# A nanobody interface on the sigma factor SigS

The nanobody covered a largely helical surface of SigS, an RNA polymerase sigma factor from Staphylococcus aureus. Its framework and CDR2 lay against helices near the target's N-terminus, while CDR3 reached across to helices later in the chain, where leucines and aromatic rings sat among charged and amide side chains.

Target sequence: MKFNDVYNKHHKIIHHLLKKYNISYNYDEYYQLLLIKMWQLSQIYKPSSKQSLSSFLFTRLNFYLIDLFRQQNQLKDVILCENNSPTLTEQPTYFNEHDLRLQDIFKLLNQRERLWLKLYLEGYKQFEIAEIMSLSLSTIKLIKMSVKRKCQHNFN

Starting nanobody: EVQLVESGGGLVQPGGSLTLSCAASGFTVSDYVMAWYRQAPGKKRELVAGIDEGGRLLYMDSVKGRFTISRDNAKNSVYLQMNSLRAEDTAVYYCARFPLTPLYHSLYSHWGQGTLVTVSS

Backbone model:
Amino acid sequence: MKFNDVYNKHHKIIHHLLKKYNISYNYDEYYQLLLIKMWQLSQIYKPSSKQSLSSFLFTRLNFYLIDLFRQQNQLKDVILCENNSPTLTEQPTYFNEHDLRLQDIFKLLNQRERLWLKLYLEGYKQFEIAEIMSLSLSTIKLIKMSVKRKCQHNFN
Amino acid sequence: EVQLVESGGGLVQPGGSLTLSCAASGFTVSDYVMAWYRQAPGKKRELVAGIDEGGRLLYMDSVKGRFTISRDNAKNSVYLQMNSLRAEDTAVYYCARFPLTPLYHSLYSHWGQGTLVTVSS
Repeated sequence: MKFNDVYNKHHKIIHHLLKKYNISYNYDEYYQLLLIKMWQLSQIYKPSSKQSLSSFLFTRLNFYLIDLFRQQNQLKDVILCENNSPTLTEQPTYFNEHDLRLQDIFKLLNQRERLWLKLYLEGYKQFEIAEIMSLSLSTIKLIKMSVKRKCQHNFN
Repeated sequence: EVQLVESGGGLVQPGGSLTLSCAASGFTVSDYVMAWYRQAPGKKRELVAGIDEGGRLLYMDSVKGRFTISRDNAKNSVYLQMNSLRAEDTAVYYCARFPLTPLYHSLYSHWGQGTLVTVSS
């Protein structure tokens, strides 16, 4: 799928979502995050899916944006608590310990397992993952078991 | 510590070529979406090209056919080969890293300091 065609046709979804949530500060930053996410989503969308591309993009970008808000709020709370300083910077600079663990986990996984894990972490249901990957639900369950085995303590 | 260092910018004539480099440290470039952005004076930063974890490529229409993004995993670096340069390509070019998911990483993309490309006769 050619992303320039997707972007030209659907980029207004990004503007709509940012407007829907009243995002005026850091608008460009959120726009770029959603733009890259739109590209990633367009790479995994299957035309045989039950959803149209427009519906797929809207739903997944909306979920992604809500999740960005949840993580930003959690990071701000953690940073404020850990520092106990009134002069804490307004722009969070945060290194999640899980970044390094996730990178290590991904290196243990084959390409199919990595794609499955990315979709799982983004909140896709197993049925949706099966459609996106063009695999049966039973195959998806086997992939999940393999990922879980390889990442026992890190996947809890 | 995550760092991105852009280099290779300069003054070039219309129709000329430049190669930009982005040296990364603190992370492995092949584990992330890496992208080149540019910002011309008085304009918003715009996406130019991207390369994902699997090596899939993205080019925006303004640069398609003239620019090539590439990755060298051994040098942990990303490159932008720019050919057939035009006056409208004049901008500060930024290398950017984008997170895998918001659940595990910084909420912000990480940007380099930029490298200036000037296309004029």

All structures were predicted, and changes in binding were judged by a model rather than measured at the bench. Numbering runs sequentially along each chain and follows no antibody scheme. Each mutant was built on the best design so far, the incumbent, and compared with it. Every substitution was in the nanobody.

## CDR3 and the contact with target Trp39

Tyr108Gln replaced a CDR3 ring that rested on target Glu29. The predicted effect was neutral, and the starting design remained the incumbent. The glutamine only grazed target Asn26 and Glu29. The nanobody shifted, losing some CDR3 packing while gaining contacts through its N-terminus and CDR1.

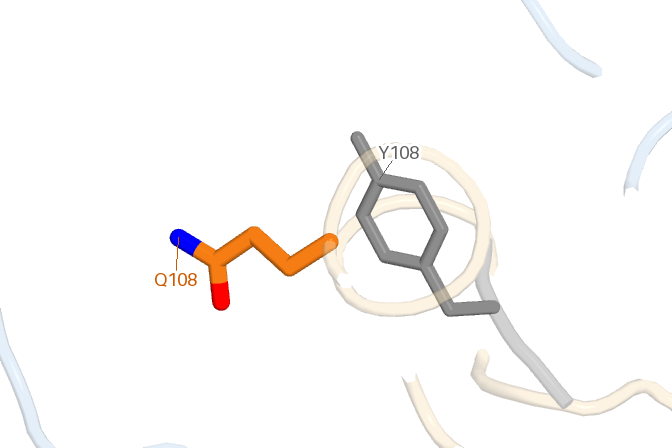
Tyr108Gln, with the old binder overlaid on the new pose, the old side chain gray and the new one orange; target residues, blue in close-ups, are too distant to appear here. Dashes in these pictures mark polar contacts in a single prediction; the discussion ignores those that don't recur across predictions.

Pro99Tyr removed a CDR3 proline that sat against target Leu33. By the model, binding was about as likely as before, and the proline stayed. In a shifted pose, the tyrosine brushed target Gln111 and Arg114. New hydrogen bonds from binder Tyr32 to target Gln111 and from binder Glu53 to target Gln40 may have offset the lost packing.

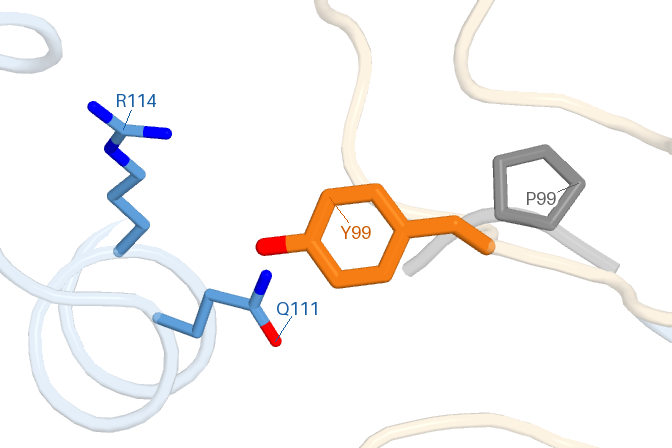
Pro99Tyr with target Gln111 and Arg114, the old binder overlaid on the new pose.

Leu103Arg/Tyr108His altered two CDR3 residues. Leu103 had touched target Gln71 and Leu121, with a backbone hydrogen bond to Gln71, and Tyr108 had lain on target Glu29. The predicted effect was slightly positive, making this mutant the incumbent. Arg103 formed a salt bridge with target Asp67, while His108 hardly reached Glu29. The charge pair may have helped, but this mutant did not separate the two substitutions.

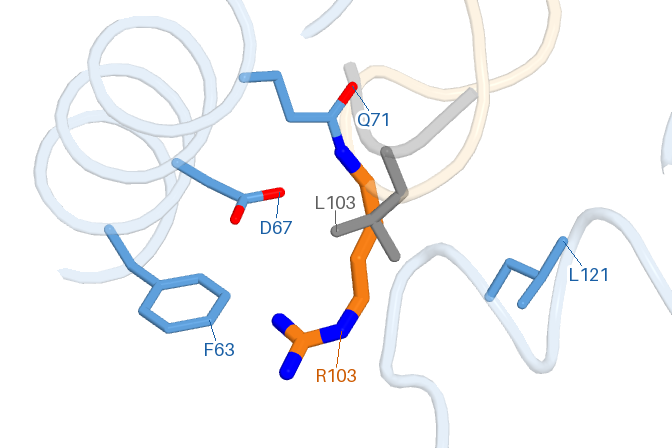
Leu103Arg with target Phe63, Asp67, Gln71 and Leu121.

Asp52Asn/His105Pro changed a CDR2 aspartate lying against target Trp39 and a CDR3 histidine in faint contact with target Asp99. The model rated the mutant less likely to bind, and it was dropped. Asn52 kept Trp39 and added a hydrogen bond to target Gln43, but the pose moved, breaking the salt bridge between binder Asp31 and target Arg114 and some CDR3 packing. Proline may have constrained the loop, although the loss of the aspartate's charge could also have been responsible.

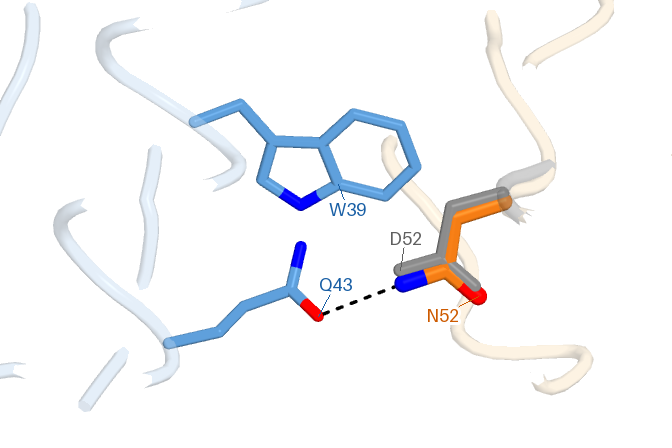
Asp52Asn with target Trp39 and Gln43, the old binder overlaid on the new pose.

At the base of CDR3, Ser109Ile replaced a serine that hydrogen-bonded to target Glu29 through both backbone and side chain. This mutant was more likely to bind, by the model, and became the incumbent. Isoleucine retained the backbone bond and packed against target Glu29 and Leu33. Covering that nonpolar patch of helix was probably worth more than the hydroxyl's hydrogen bond.

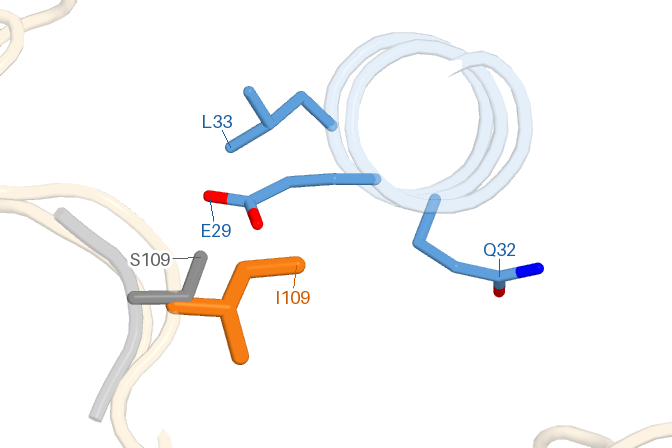
Ser109Ile with target Glu29, Gln32 and Leu33.

## CDR2 position 56 and the tip of CDR3

Arg56Leu/Tyr104Leu exchanged two lightly engaged residues: Arg56 in CDR2 skimmed target Trp39, Gln43 and Ile132, and Tyr104 in CDR3 skimmed target Gln71, Asp99 and Leu102. The prediction hardly moved, so neither substitution was kept. Leu56 settled on Trp39 and Gln43, and Leu104 on target Leu102, Phe106 and Leu121. Loss of the salt bridge from binder Arg103 to target Asp67 may have cancelled the added packing.

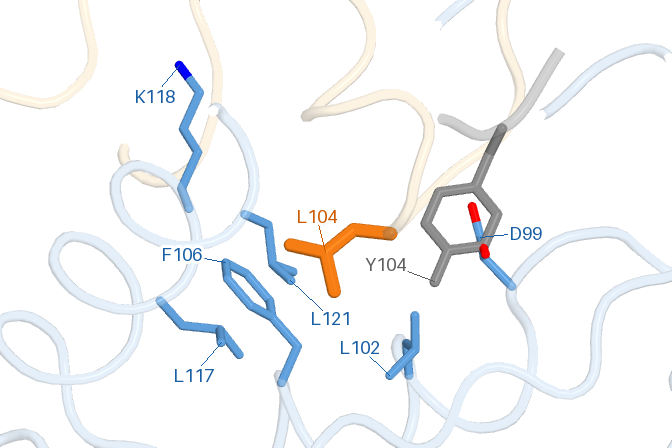
Tyr104Leu with target Asp99, Leu102, Phe106 and Leu121 among its neighbors, the old binder overlaid on the new pose.

Tyr104Val shortened the same loosely placed tyrosine on its own. Its predicted effect was negligible, and the incumbent stood. Valine lay against target Asp99 and Leu102, suggesting that a small aliphatic group could serve here about as well as a ring.

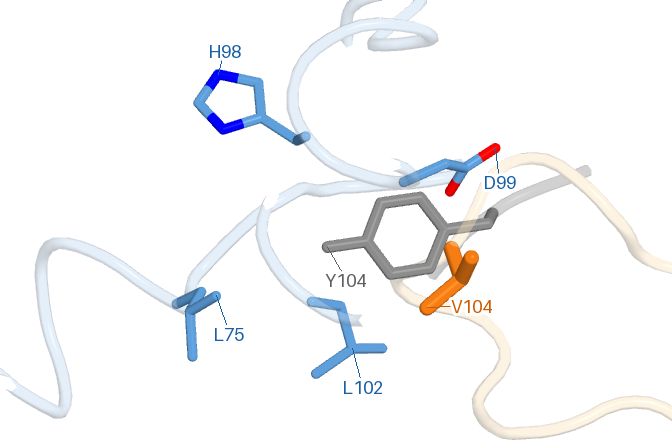
Tyr104Val with target Leu75, His98, Asp99 and Leu102.

Arg56Met removed the charge from the side chain that skimmed target Trp39, Gln43 and Ile132. The model found binding neither more nor less likely, and arginine was retained. Methionine leaned on the Trp39 ring, usually a comfortable pairing, but binder Leu47 lost its contact with target Leu35.

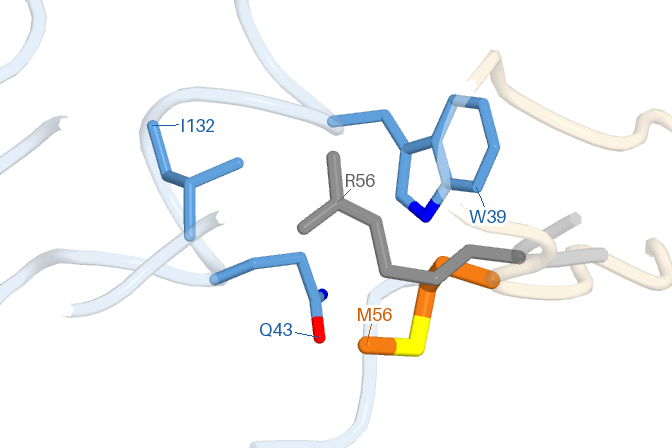
Arg56Met with target Trp39, Gln43 and Ile132.

His105Phe replaced a CDR3 histidine that, in this incumbent, touched target Leu75. No appreciable effect was predicted, and the substitution was set aside. The phenyl ring met target Asn73, Phe95 and Asn96. Binder Arg103 meanwhile swapped its salt bridge for hydrogen bonds to the backbone of target Asp67 and Arg70, in what looked like an even exchange overall.

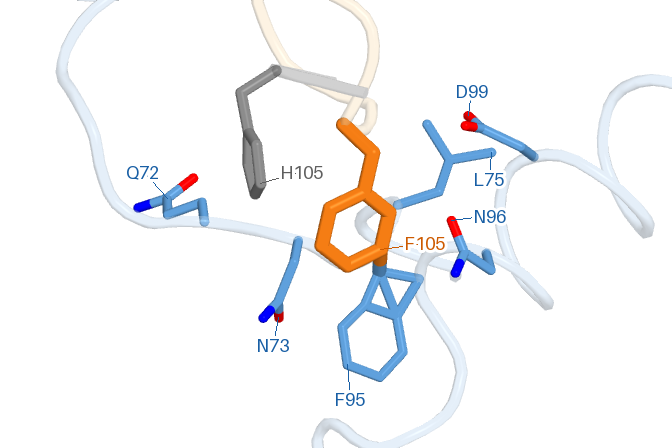
His105Phe with nearby target residues including Asn73, Leu75, Phe95 and Asn96.

Arg103Ile took away the arginine that lay against target Asp67 and paired with its charge. By the model, this mutant was about as likely to bind as the incumbent, which stayed. Isoleucine found target Leu75, Phe95 and Leu102 instead, and that hydrophobic contact plausibly compensated for the salt bridge.

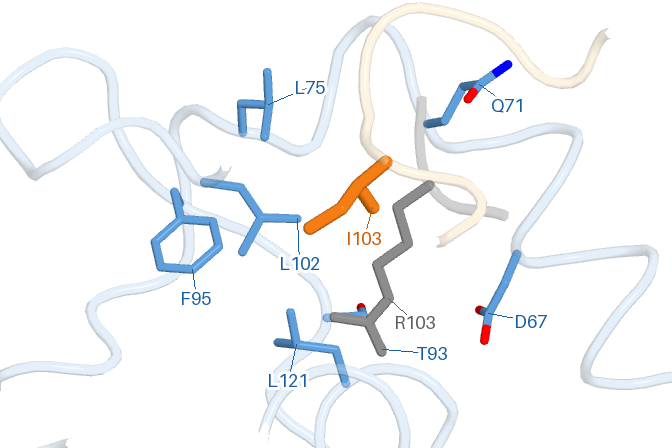
Arg103Ile with nearby target residues including Asp67, Leu75, Phe95 and Leu102.

## The base of CDR3 and the CDR2 loop

Ile109Tyr put a large ring where isoleucine packed against target Glu29 and Leu33. The predicted effect was strongly negative, and isoleucine stayed. Tyrosine contacted target Gln32 and Leu33 and hydrogen-bonded to their backbone, but the bond to Glu29 disappeared. So did framework hydrogen bonds from binder Tyr37 to target Gln32 and from binder Asp61 to target Asn4. The ring was probably too bulky to fit without unseating the framework.

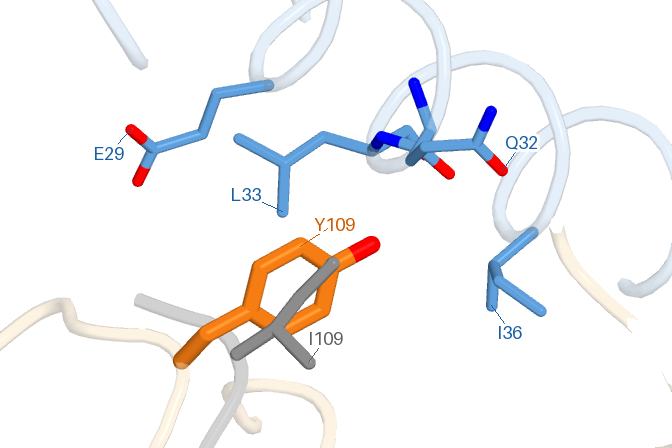
Ile109Tyr with target Glu29, Gln32, Leu33 and Ile36.

In CDR2, Glu53Tyr replaced a glutamate that touched target Leu115 and formed a salt bridge with target Lys118. The model made this mutant far more likely to bind, and it took over as incumbent. Tyrosine spread across target Leu115, Lys118, Leu119 and Glu122 and hydrogen-bonded to Glu122. Binder Asp31 took up the salt bridge with Lys118, while binder Arg103 lost its own with target Asp67. The ring probably suited this helix because it covered nonpolar surface and offered Glu122 a hydrogen-bond donor in place of a like charge.

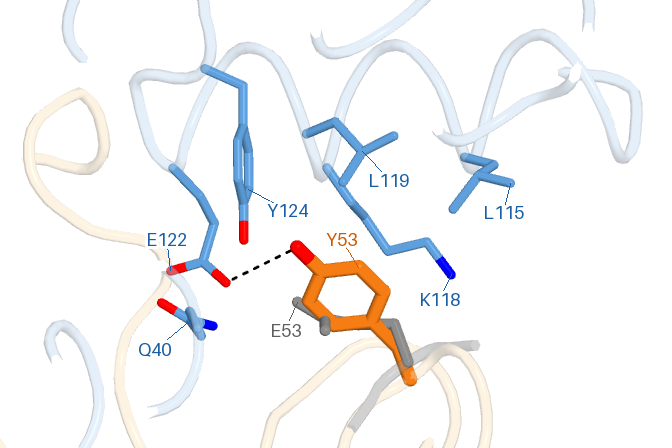
Glu53Tyr with nearby target residues including Leu115, Lys118, Leu119 and Glu122.

Phe98Trp enlarged the CDR3 ring seated on target Gln32, Leu33 and Ile36. Binding became much less likely in the model, and the mutant was discarded. Tryptophan kept Gln32 and Ile36 but lost Leu33. Binder Asp61 also lost its backbone bond to target Asn4, and binder Leu100 left target Phe106. As at position 109, extra bulk against this helix seemed to disturb distant contacts.

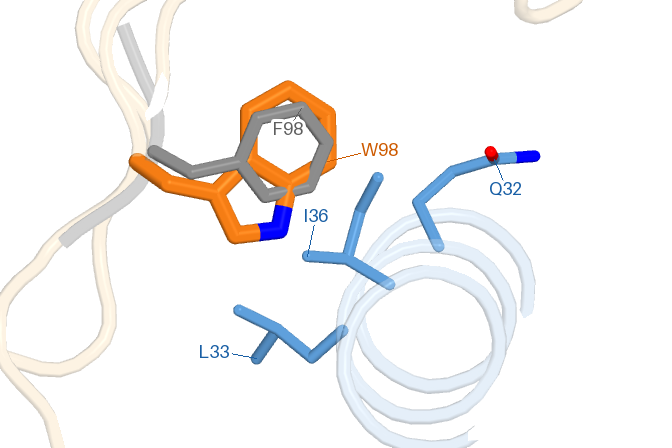
Phe98Trp with target Gln32, Leu33 and Ile36.

Leu58Ile moved the branch point of a CDR2 side chain that touched target Phe3 and Trp39. The predicted effect was neutral, so leucine remained. Isoleucine reached both rings too, suggesting that this aromatic patch accepted either shape.

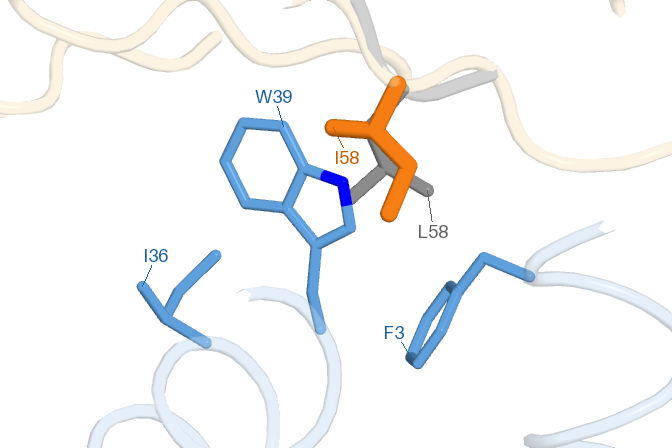
Leu58Ile with target Phe3, Ile36 and Trp39.

Next door, Leu57Ile made the same exchange at a residue that only grazed target Trp39. The modelled likelihood of binding held steady, and the incumbent was unchanged. Isoleucine was just as marginal a contact, consistent with a position that contributed little directly.

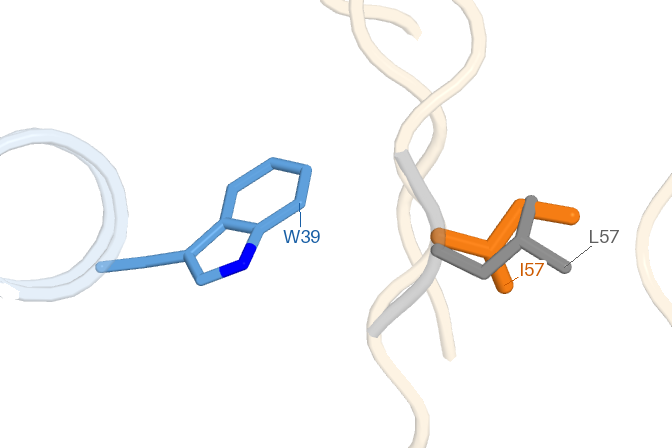
Leu57Ile with target Trp39.

## CDR3 across the target's helices

Arg103Leu restored the starting residue. In the incumbent carrying Tyr53, the arginine lay along target Tyr120, Leu121 and Gly123, with hydrogen bonds to the backbone of the first two. A large negative effect was predicted, and arginine was kept. Leucine made only a backbone hydrogen bond to target Gln71. Binder Tyr53 lost target Leu119 and its hydrogen bond to target Glu122, and binder Asp31 lost its salt bridge with target Arg114. Arginine may have steadied this particular arrangement; since isoleucine had been tolerated earlier, its value probably depended on the surroundings.

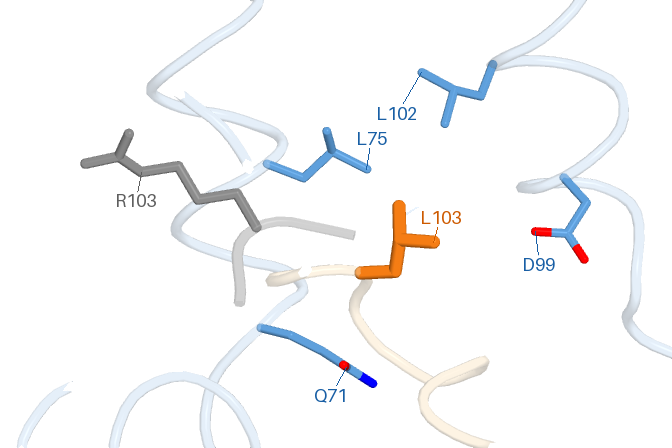
Arg103Leu with target Gln71, Leu75, Asp99 and Leu102, the old binder overlaid on the new pose.

Phe98Met put a flexible chain in place of the ring on target Gln32, Leu33 and Ile36. The model saw little difference, and phenylalanine stayed. Methionine gave up Gln32 but still covered Leu33 and Ile36, apparently preserving enough of the nonpolar contact.

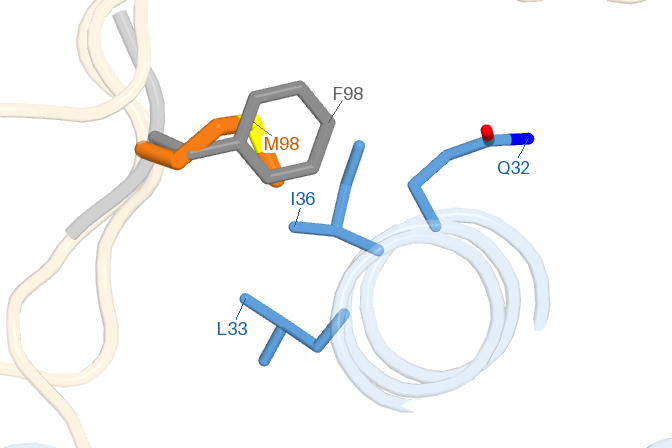
Phe98Met with target Gln32, Leu33 and Ile36.

Phe98Asn offered the same three target residues a small polar side chain. This mutant was about as likely to bind, by the model, and was not adopted. Asparagine touched only target Ile36, while binder Leu47 and Met60 gained packing on target Ile36 and Phe3, respectively. The contacts did not fully explain this tolerance, but position 98 appeared more sensitive to excess size than to loss of its ring.

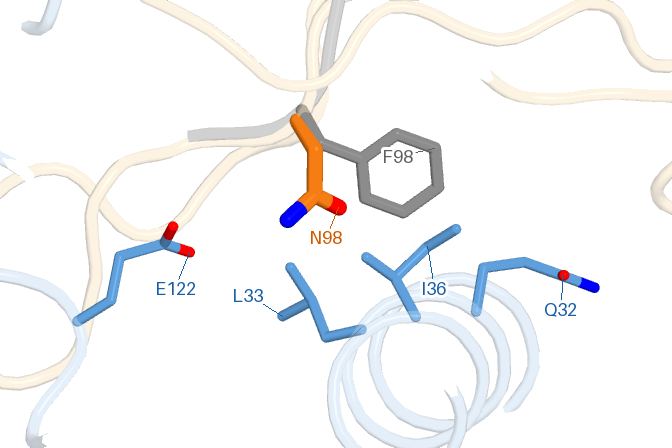
Phe98Asn with target Gln32, Leu33, Ile36 and Glu122.

Ser106His enlarged a CDR3 serine that scarcely reached target Gln71. The predicted effect was close to nil, leaving the incumbent in place. Histidine hydrogen-bonded to Gln71 through backbone and side chain and touched target Glu97. Those gains may have been offset at binder Tyr53, which lost target Leu115, Leu119 and its hydrogen bond to Glu122.

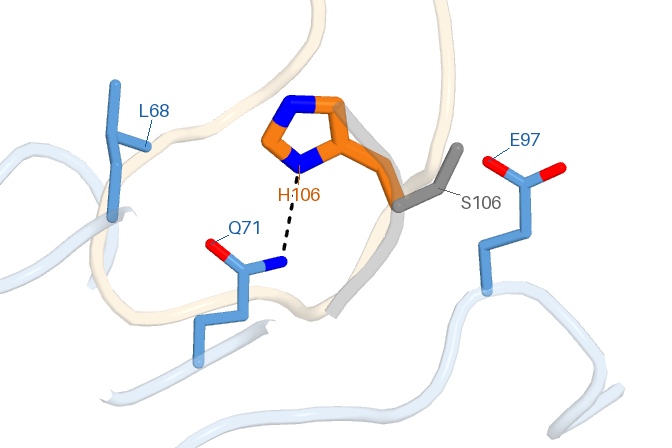
Ser106His with target Leu68, Gln71 and Glu97.

## The whole interface

The best design of the series carried Glu53Tyr/Leu103Arg/Tyr108His/Ser109Ile. By the model, it was far more likely to bind than the starting nanobody, and its interface was predicted with confidence.

Final nanobody: EVQLVESGGGLVQPGGSLTLSCAASGFTVSDYVMAWYRQAPGKKRELVAGIDYGGRLLYMDSVKGRFTISRDNAKNSVYLQMNSLRAEDTAVYYCARFPLTPRYHSLHIHWGQGTLVTVSS

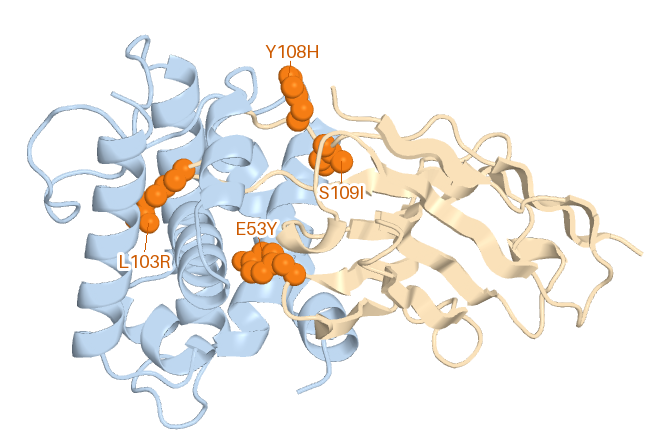
The final complex, with SigS pale blue, the nanobody pale orange and the side chains that differ from the start as orange spheres.

## What SigS wants from a binder

On the target helix bearing Leu115, Lys118, Leu119 and Glu122, the predictions favored tyrosine over glutamate at binder position 53, combining a broad ring with a hydrogen-bond donor. Binder Asp31 paired with target Arg114 and Lys118 alongside it. With Tyr53 present, arginine was strongly preferred to leucine at binder position 103, where it reached the target backbone at the end of that helix. Binder His108 was never tested alone.

On the target helix running from Glu29 to Ile36, the predictions favored side chains of limited size: isoleucine at binder position 109, and nothing larger than phenylalanine at 98, where methionine and asparagine were also tolerated. The best design also kept framework hydrogen bonds from binder Tyr37 to target Gln32 and from binder Asp61 to target Asn4, along with an aliphatic residue at binder position 58 against target Phe3 and Trp39.

Extra local contacts at binder positions 56, 104, 105 and 106 brought no predicted gain. The choices to avoid, by the model, were tyrosine at 109, tryptophan at 98, leucine at 103 in the presence of Tyr53, and the Asp52Asn/His105Pro pair.